Side chains of a minibinder against a DUF2249 domain-containing protein

The surface that the binder covers on this DUF2249 domain-containing protein is mostly helical, with a stretch of loop alongside. It offers proline, tyrosine and histidine rings to lean against, mixed with charged and polar groups. The binder is a helical miniprotein of 67 residues. All structures and effects described here come from computation, and none from experiment.

Target sequence: MSGVERSSVVAGVKGEPAEGGQRVLDIRGVSPAERHPRIFGTFTNLEFGESFVLVNDHDPKPLFYQLQAEYTGQFSWEYLEQGPKTWRVRIGKQGSAVDRTPLHTIP

Starting binder sequence: SMSVREVAERLGERPLMMLALMFKKEKTPADQRELVKNFLIDYADPPVPVEDVYNAGREIIAELEAQ

In silico complex, binder last:
């Protein structure tokens, strides 16, 4: 079996929306301390090929880098709206449906 | 201003290191400050000013490059 592949960061190819509706996670009403647990919980609960739209009041670019560090090649990222007041990003699961990976230690 | 150690104690060593490494992807000081601002909004109650986190991140990158 070949080794673990570290693919390109922003593919934007997978994670088509489920028919019948797009799951939306609006974190604008979520307390800051709960935002990351809610976002990562939502992401890890996705099945392969599923996605959700994150709705935020600022650029979630730091989250992109966090996902890249922890789920390299296992997620998709597509800006749907880029502010200034509302930011929407479609985040999808690609690759394995299981979340585990050898050794990630990032927050 | 806070030292890197003080920032690490308040923010967390791992979040600070991750943020500093993101500076390799965001090249300009303005973009780096914006990244810090957006990170602090989503991370937790902001116990540390943006400028102190930015300066700590820059010091970390400078130290890594000196090695």
């Amino acid at each position: 079996m070949s080794g673990v592949e570290r693919s390109s960061v922003v593919a934007g190819v997978k994670g088509e929306p489920a028919e019948g509706g797009q799951r939306v996670l609006d974190i604008r009403g979520v307390s800051p301390a709960e935002r990351h647990p809610r976002i990562f919980g939502t992401f890890t609960n996705l099945e392969f090929g599923e996605s959700f739209v994150l709705v935020n009041d600022h650029d979630p670019k730091p989250l992109f880098y966090q996902l890249q560090a922890e789920y390299t090649g296992q997620f998709s990222w597509e800006y749907l709206e880029q502010g200034p007041k509302t930011w929407r990003v479609r985040i999808g699961k690609q690759g394995s449906a299981v979340d585990r990976t050898p050794l990630h230690t990032i927050p | 201003s806070m030292s890197v150690r003080e920032v690490a104690e308040r923010l967390g060593e791992r979040p600070l290191m991750m943020l500093a490494l993101m500076f390799k992807k965001e090249k300009t000081p303005a973009d780096q400050r914006e990244l810090v601002k957006n990170f602090l909004i989503d991370y937790a109650d902001p116990p540390v000013p943006v400028e102190d986190v930015y300066n700590a991140g820059r010091e970390i990158i400078a130290e890594l490059e000196a090695q």

At the start, the binder's second helix lays Met18, Met22 and Lys25 over the target's Pro62, Tyr65 and Gln66, and Glu26 in the following loop reaches target Lys61 and Tyr65. The third helix supplies Leu35, Asn38, Phe39, Ile41, Asp42 and Tyr43, spanning the target from Tyr65 past His58 to Arg35 and His36. Each candidate is compared with the parent sequence, meaning the best design so far.

The first candidate has methionine in place of Phe23, which is predicted to strengthen binding greatly. Neither side chain, on the binder's second helix, keeps a contact with the target, so the contacts do not explain the gain. Flexible methionine may fit better within the binder itself. The edit is carried forward.

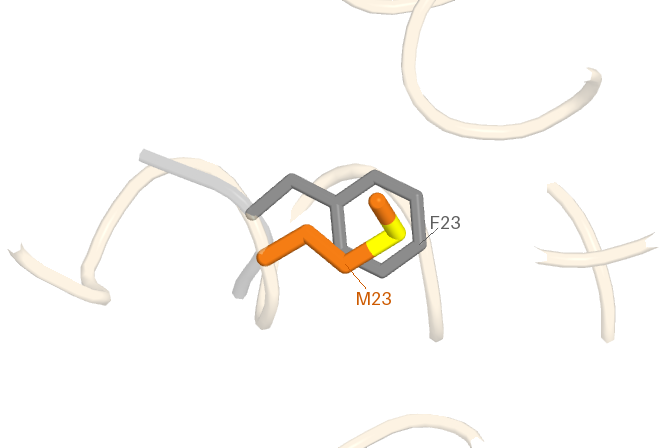
Methionine in place of Phe23, with the old side chain gray and the new one orange; target residues, blue in close-ups, are too distant to appear here. Only one of the repeated predictions is pictured each time, with dashes for its possible hydrogen bonds; the text goes by what most predictions agree on, which may be fewer bonds.

Isoleucine in place of Glu26 is predicted to weaken binding greatly. The glutamate forms a salt bridge with target Lys61 and a hydrogen bond to target Tyr65, and a hydrocarbon side chain can make neither. That loss probably explains why no reliable bound arrangement emerges. Glu26 stays.

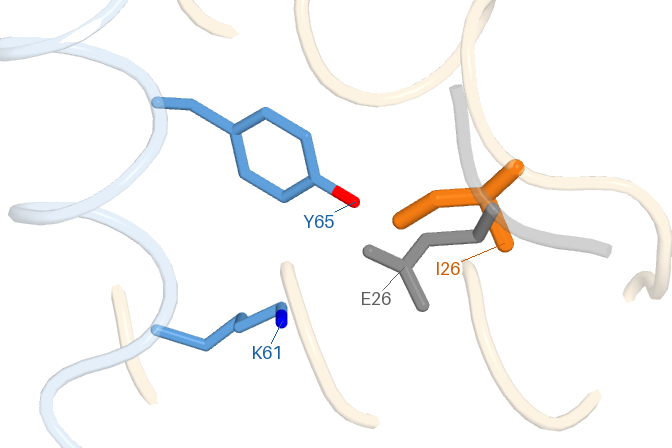
Isoleucine in place of Glu26, beside target Lys61 and Tyr65.

With phenylalanine in place of Glu26, the prediction is again much weaker binding. An aromatic ring could in principle stack against target Tyr65, but this candidate cannot be placed on the target with any certainty. A larger nonpolar surface seems no substitute for the carboxylate, and the edit is dropped.

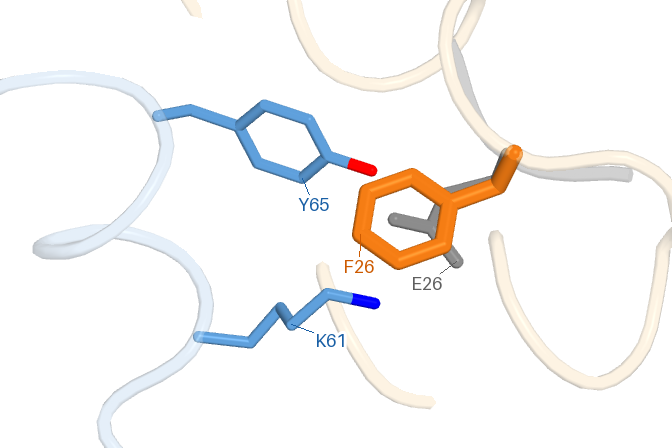
Phenylalanine in place of Glu26, laid onto the parent's pose, with target Lys61 and Tyr65.

Lysine in place of Arg10 is predicted to strengthen binding. The edit keeps a positive charge on the first helix, where neither residue steadily touches the target. Elsewhere, binder Ala44 comes to rest against target Pro32, suggesting an indirect effect on how the binder sits. Lys10 joins Met23 in the parent sequence.

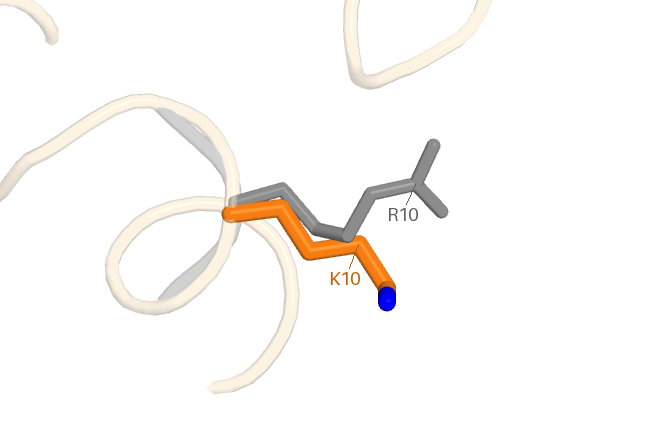
Lysine in place of Arg10, with the old binder laid onto the new pose and no target residue near enough to draw.

For lysine in place of Ile41, predicted binding is much weaker. Both side chains lie against target His58, so the contact survives while its chemistry changes. Lysine trades a compact nonpolar group for a flexible, charged one, which nearby target Arg35 may repel. The parent sequence keeps isoleucine.

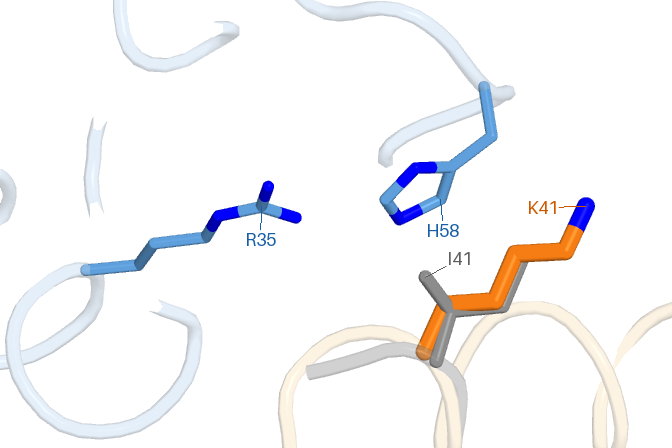
Lysine in place of Ile41, with target Arg35 and His58.

The next candidate carries isoleucine in place of Leu35 and is predicted to weaken binding. Either isomer touches target Lys61, Pro62 and Tyr65, though binder Ala44 now leaves target Pro32. Isoleucine branches closer to the backbone, which may suit the third helix or the local fit less well. Leucine is retained.

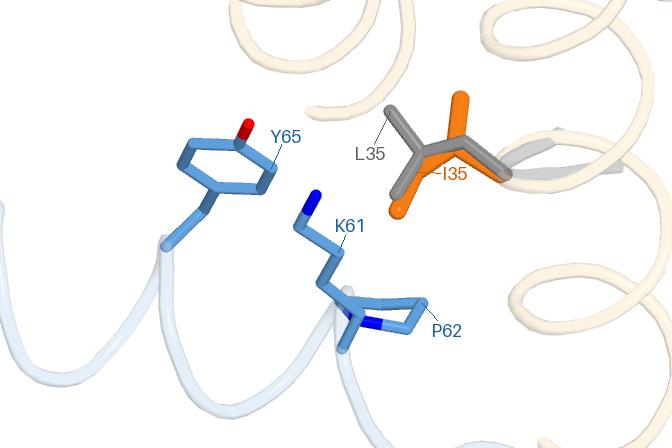
Isoleucine in place of Leu35, with target Lys61, Pro62 and Tyr65.

Glutamine in place of Phe39 is predicted to weaken binding sharply. The phenylalanine rests on target Pro62, and aromatic rings generally pair well with proline. With a polar amide there, the model finds no dependable complex, plausibly because that nonpolar pairing is gone. The edit is set aside.

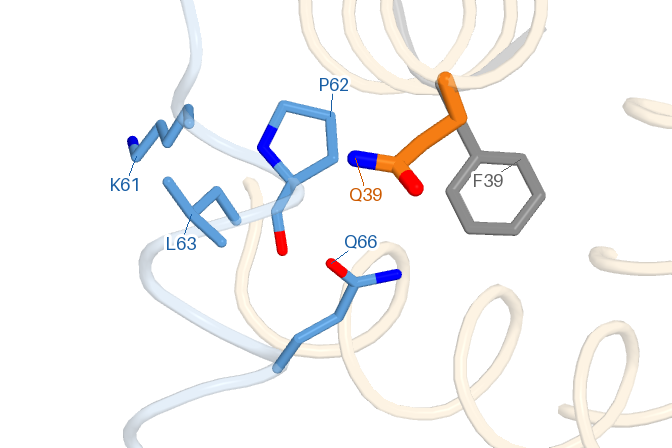
Glutamine in place of Phe39, laid onto the parent's pose, with target Lys61, Pro62, Leu63 and Gln66.

Serine in place of Phe39 also brings a large predicted weakening. Small and polar, serine could cover little of the surface that the ring occupies on target Pro62, and the binder's placement is again uncertain. The parent sequence is unchanged.

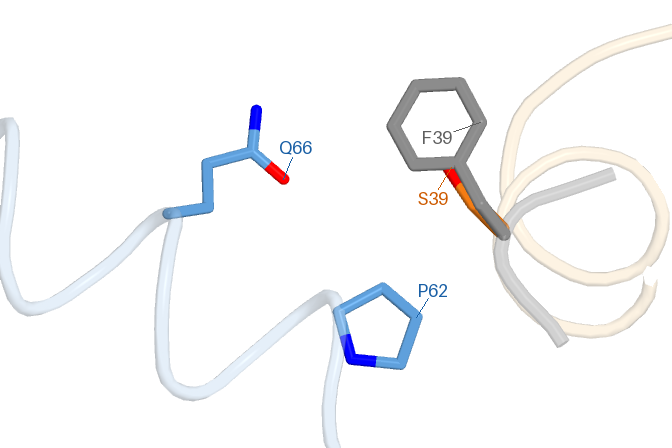
Serine in place of Phe39, with target Pro62 and Gln66.

Tyrosine in place of Ile41 is predicted to weaken binding greatly. The ring still meets target His58, but the contact between binder Ala44 and target Pro32 disappears. Since tyrosine and lysine both fare poorly, charge alone cannot account for this position, which seems to prefer a compact nonpolar side chain. Ile41 remains.

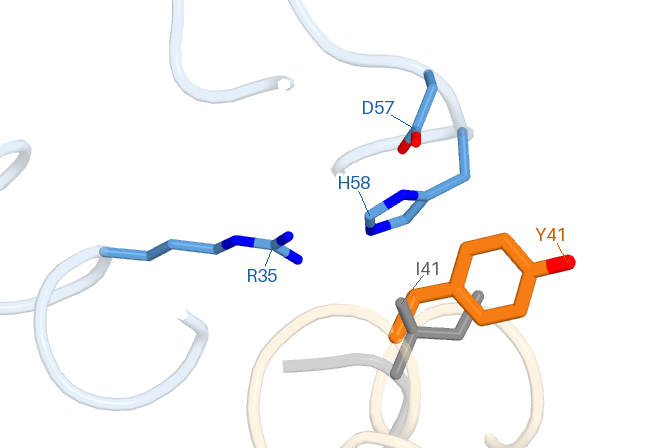
Tyrosine in place of Ile41, with target Arg35, Asp57 and His58.

Valine in place of Leu35 and leucine in place of Asp42 are together predicted to weaken binding severely, and no trustworthy bound structure results. Valine shortens the side chain that reaches target Lys61, Pro62 and Tyr65. Leucine cannot reproduce the aspartate's salt bridge with target Arg35 or its hydrogen bond to target His58. Either loss could matter, and neither edit is kept.

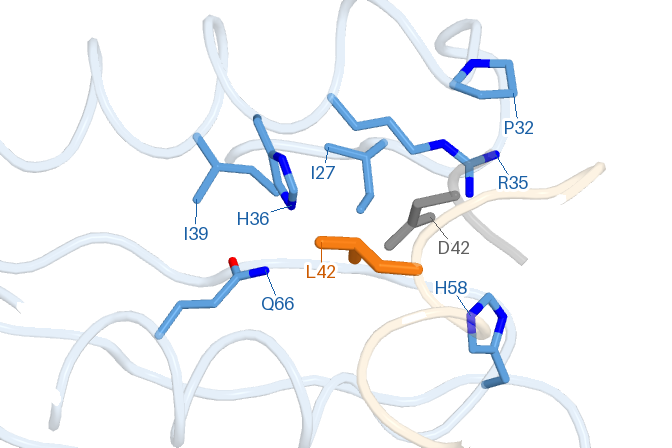
Leucine in place of Asp42, among target residues including Pro32, Arg35, His36 and His58.

With isoleucine in place of Phe39, binding is predicted to be far weaker. The side chain is still hydrophobic, yet the binder finds no convincing seat. Taken with glutamine and serine, this suggests that target Pro62 calls for the size or flat face of the ring as well as its nonpolar character. Phe39 stays.

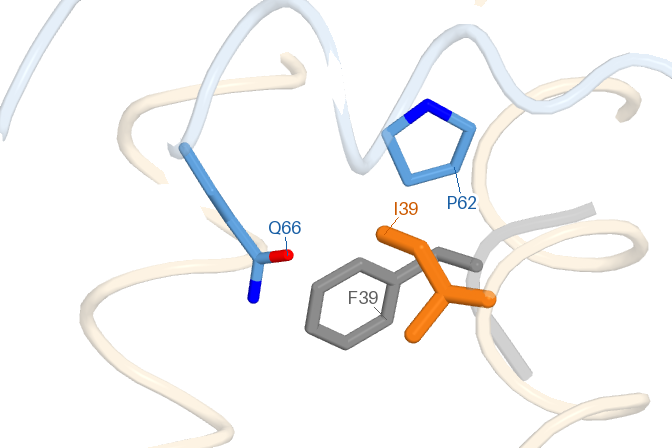
Isoleucine in place of Phe39, with target Pro62 and Gln66.

Serine in place of Asn38 is predicted to weaken binding greatly. Asparagine lies across target His58, Asp59 and Pro62; serine keeps Pro62 and hydrogen-bonds to the backbone of Asp59, but no longer reaches His58. Binder Asp42 also loses its salt bridge with target Arg35, and binder Ala44 parts from target Pro32. The new hydrogen bond apparently cannot repay these losses, and the edit is dropped.

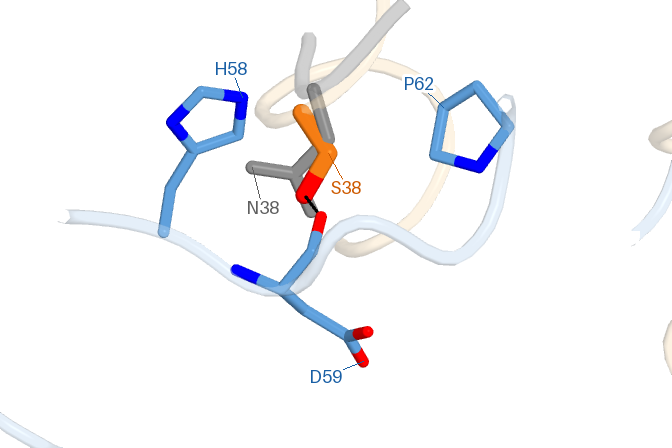
Serine in place of Asn38, with target His58, Asp59 and Pro62.

For leucine in place of Val48, the prediction is stronger binding. This loop position has no lasting target contact in either form. However, binder Tyr43 gains a hydrogen bond to target Gln66 while binder Ala44 leaves target Pro32, so the larger side chain may adjust the neighboring helix. The Ala44 contact appears dispensable. Leu48 enters the parent sequence.

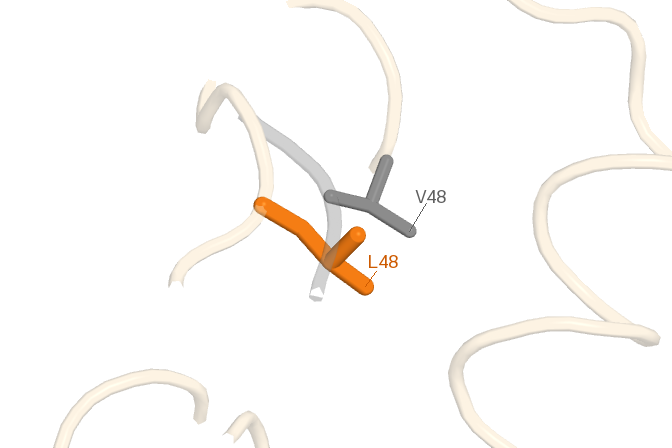
Leucine in place of Val48, with the old binder laid onto the new pose and no target residue near enough to draw.

Phenylalanine in place of Tyr43 is predicted to weaken binding. Removing the hydroxyl removes the hydrogen bond to target Gln66, and the remaining ring holds no steady contact. Because the two residues differ only in that group, the comparison points to a useful role for it. Tyrosine is retained.

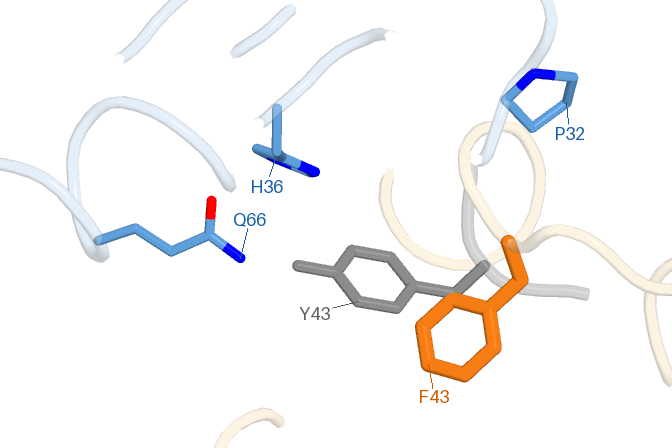
Phenylalanine in place of Tyr43, with target Pro32, His36 and Gln66.

Isoleucine in place of Glu26, now on the updated parent sequence, is once more predicted to weaken binding greatly. This time the contacts can be read: isoleucine touches target Tyr65, but the hydrogen bond to it and the salt bridge with target Lys61 are gone. This supports the inference that the position depends on polar pairing, and glutamate stays.

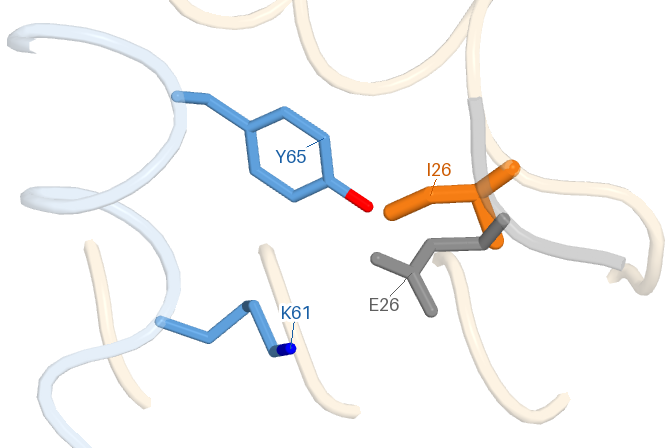
Isoleucine in place of Glu26, with target Lys61 and Tyr65.

A candidate with leucine in place of Asn38 and alanine in place of Val53 is predicted to strengthen binding. Leucine, close to asparagine in shape but nonpolar, covers the same target His58, Asp59 and Pro62, and binder Tyr43 now also meets Pro62. Position 53, on the fourth helix, has no steady target contact before or after. Better nonpolar packing is plausible, but neither edit is tested alone, so the credit cannot be assigned. Both are carried forward.

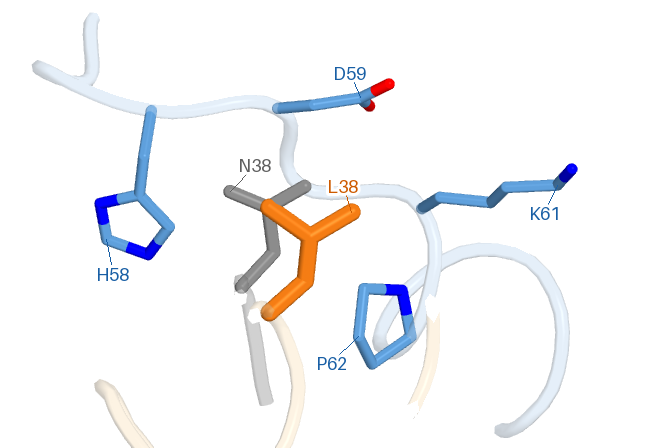
Leucine in place of Asn38, with target His58, Asp59, Lys61 and Pro62.

Alanine in place of Leu35, combined with leucine in place of Tyr43, is predicted to weaken binding greatly. In the parent sequence, Leu35 leans on target Tyr65, while Tyr43 touches target His36 and Pro62 and hydrogen-bonds to Gln66. Both replacements are smaller and the hydroxyl is lost, which may be why no well-defined complex is found. Their separate costs are unknown, and neither is kept.

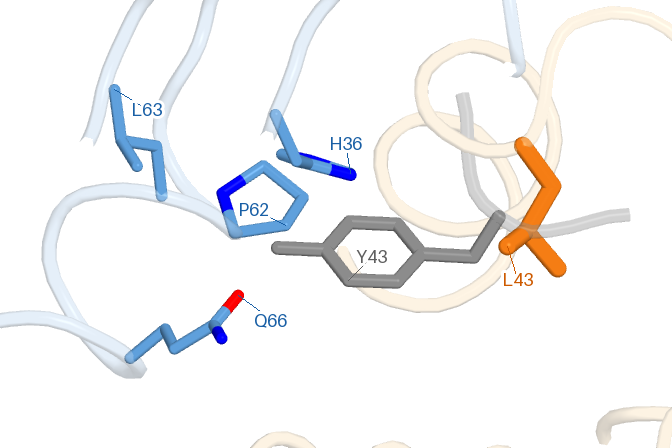
Leucine in place of Tyr43, laid onto the parent's pose, with target His36, Pro62, Leu63 and Gln66.

The best design of the series carries Lys10, Met23, Leu38, Leu48 and Ala53. It is predicted to bind much more strongly than the start, and its interface is modelled with confidence.

Final binder sequence: SMSVREVAEKLGERPLMMLALMMKKEKTPADQRELVKLFLIDYADPPLPVEDAYNAGREIIAELEAQ

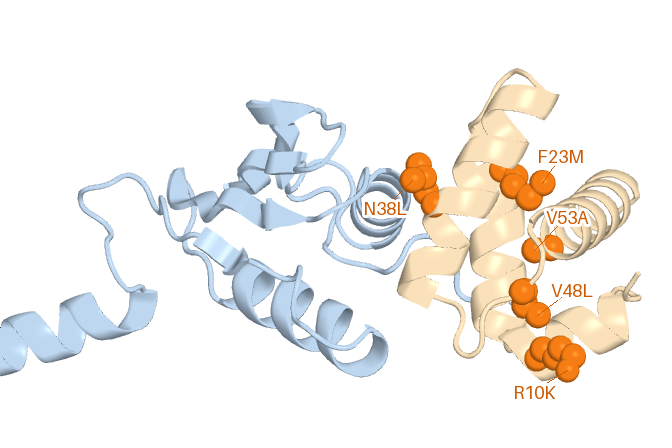
The whole final complex, with the target pale blue, the binder pale orange and the side chains that differ from the start as orange spheres.

For this target, the predictions favor nonpolar cover over its His58, Pro62 and Tyr65. On the binder, that means an aromatic ring at position 39, leucine at 35, compact isoleucine at 41, and a side chain at 38 large enough to span target His58 to Pro62, leucine in the best design. Binder Met18, Met22 and Lys25 add cover around target Tyr65 and Gln66, though no candidate tests them.

The predictions also favor matched polar partners around this patch: binder Glu26 for target Lys61 and Tyr65, and the hydroxyl of binder Tyr43 for target Gln66. Binder Asp42 pairs with target Arg35 and His58, though it is changed only alongside another edit. Away from the interface, Met23, Lys10 and Leu48 are each preferred, presumably for indirect reasons. What the predictions disfavor is a hydrophobic residue at 26, loss of the ring at 39, serine at 38, lysine or tyrosine at 41, and even the seemingly mild exchange of leucine for isoleucine at 35.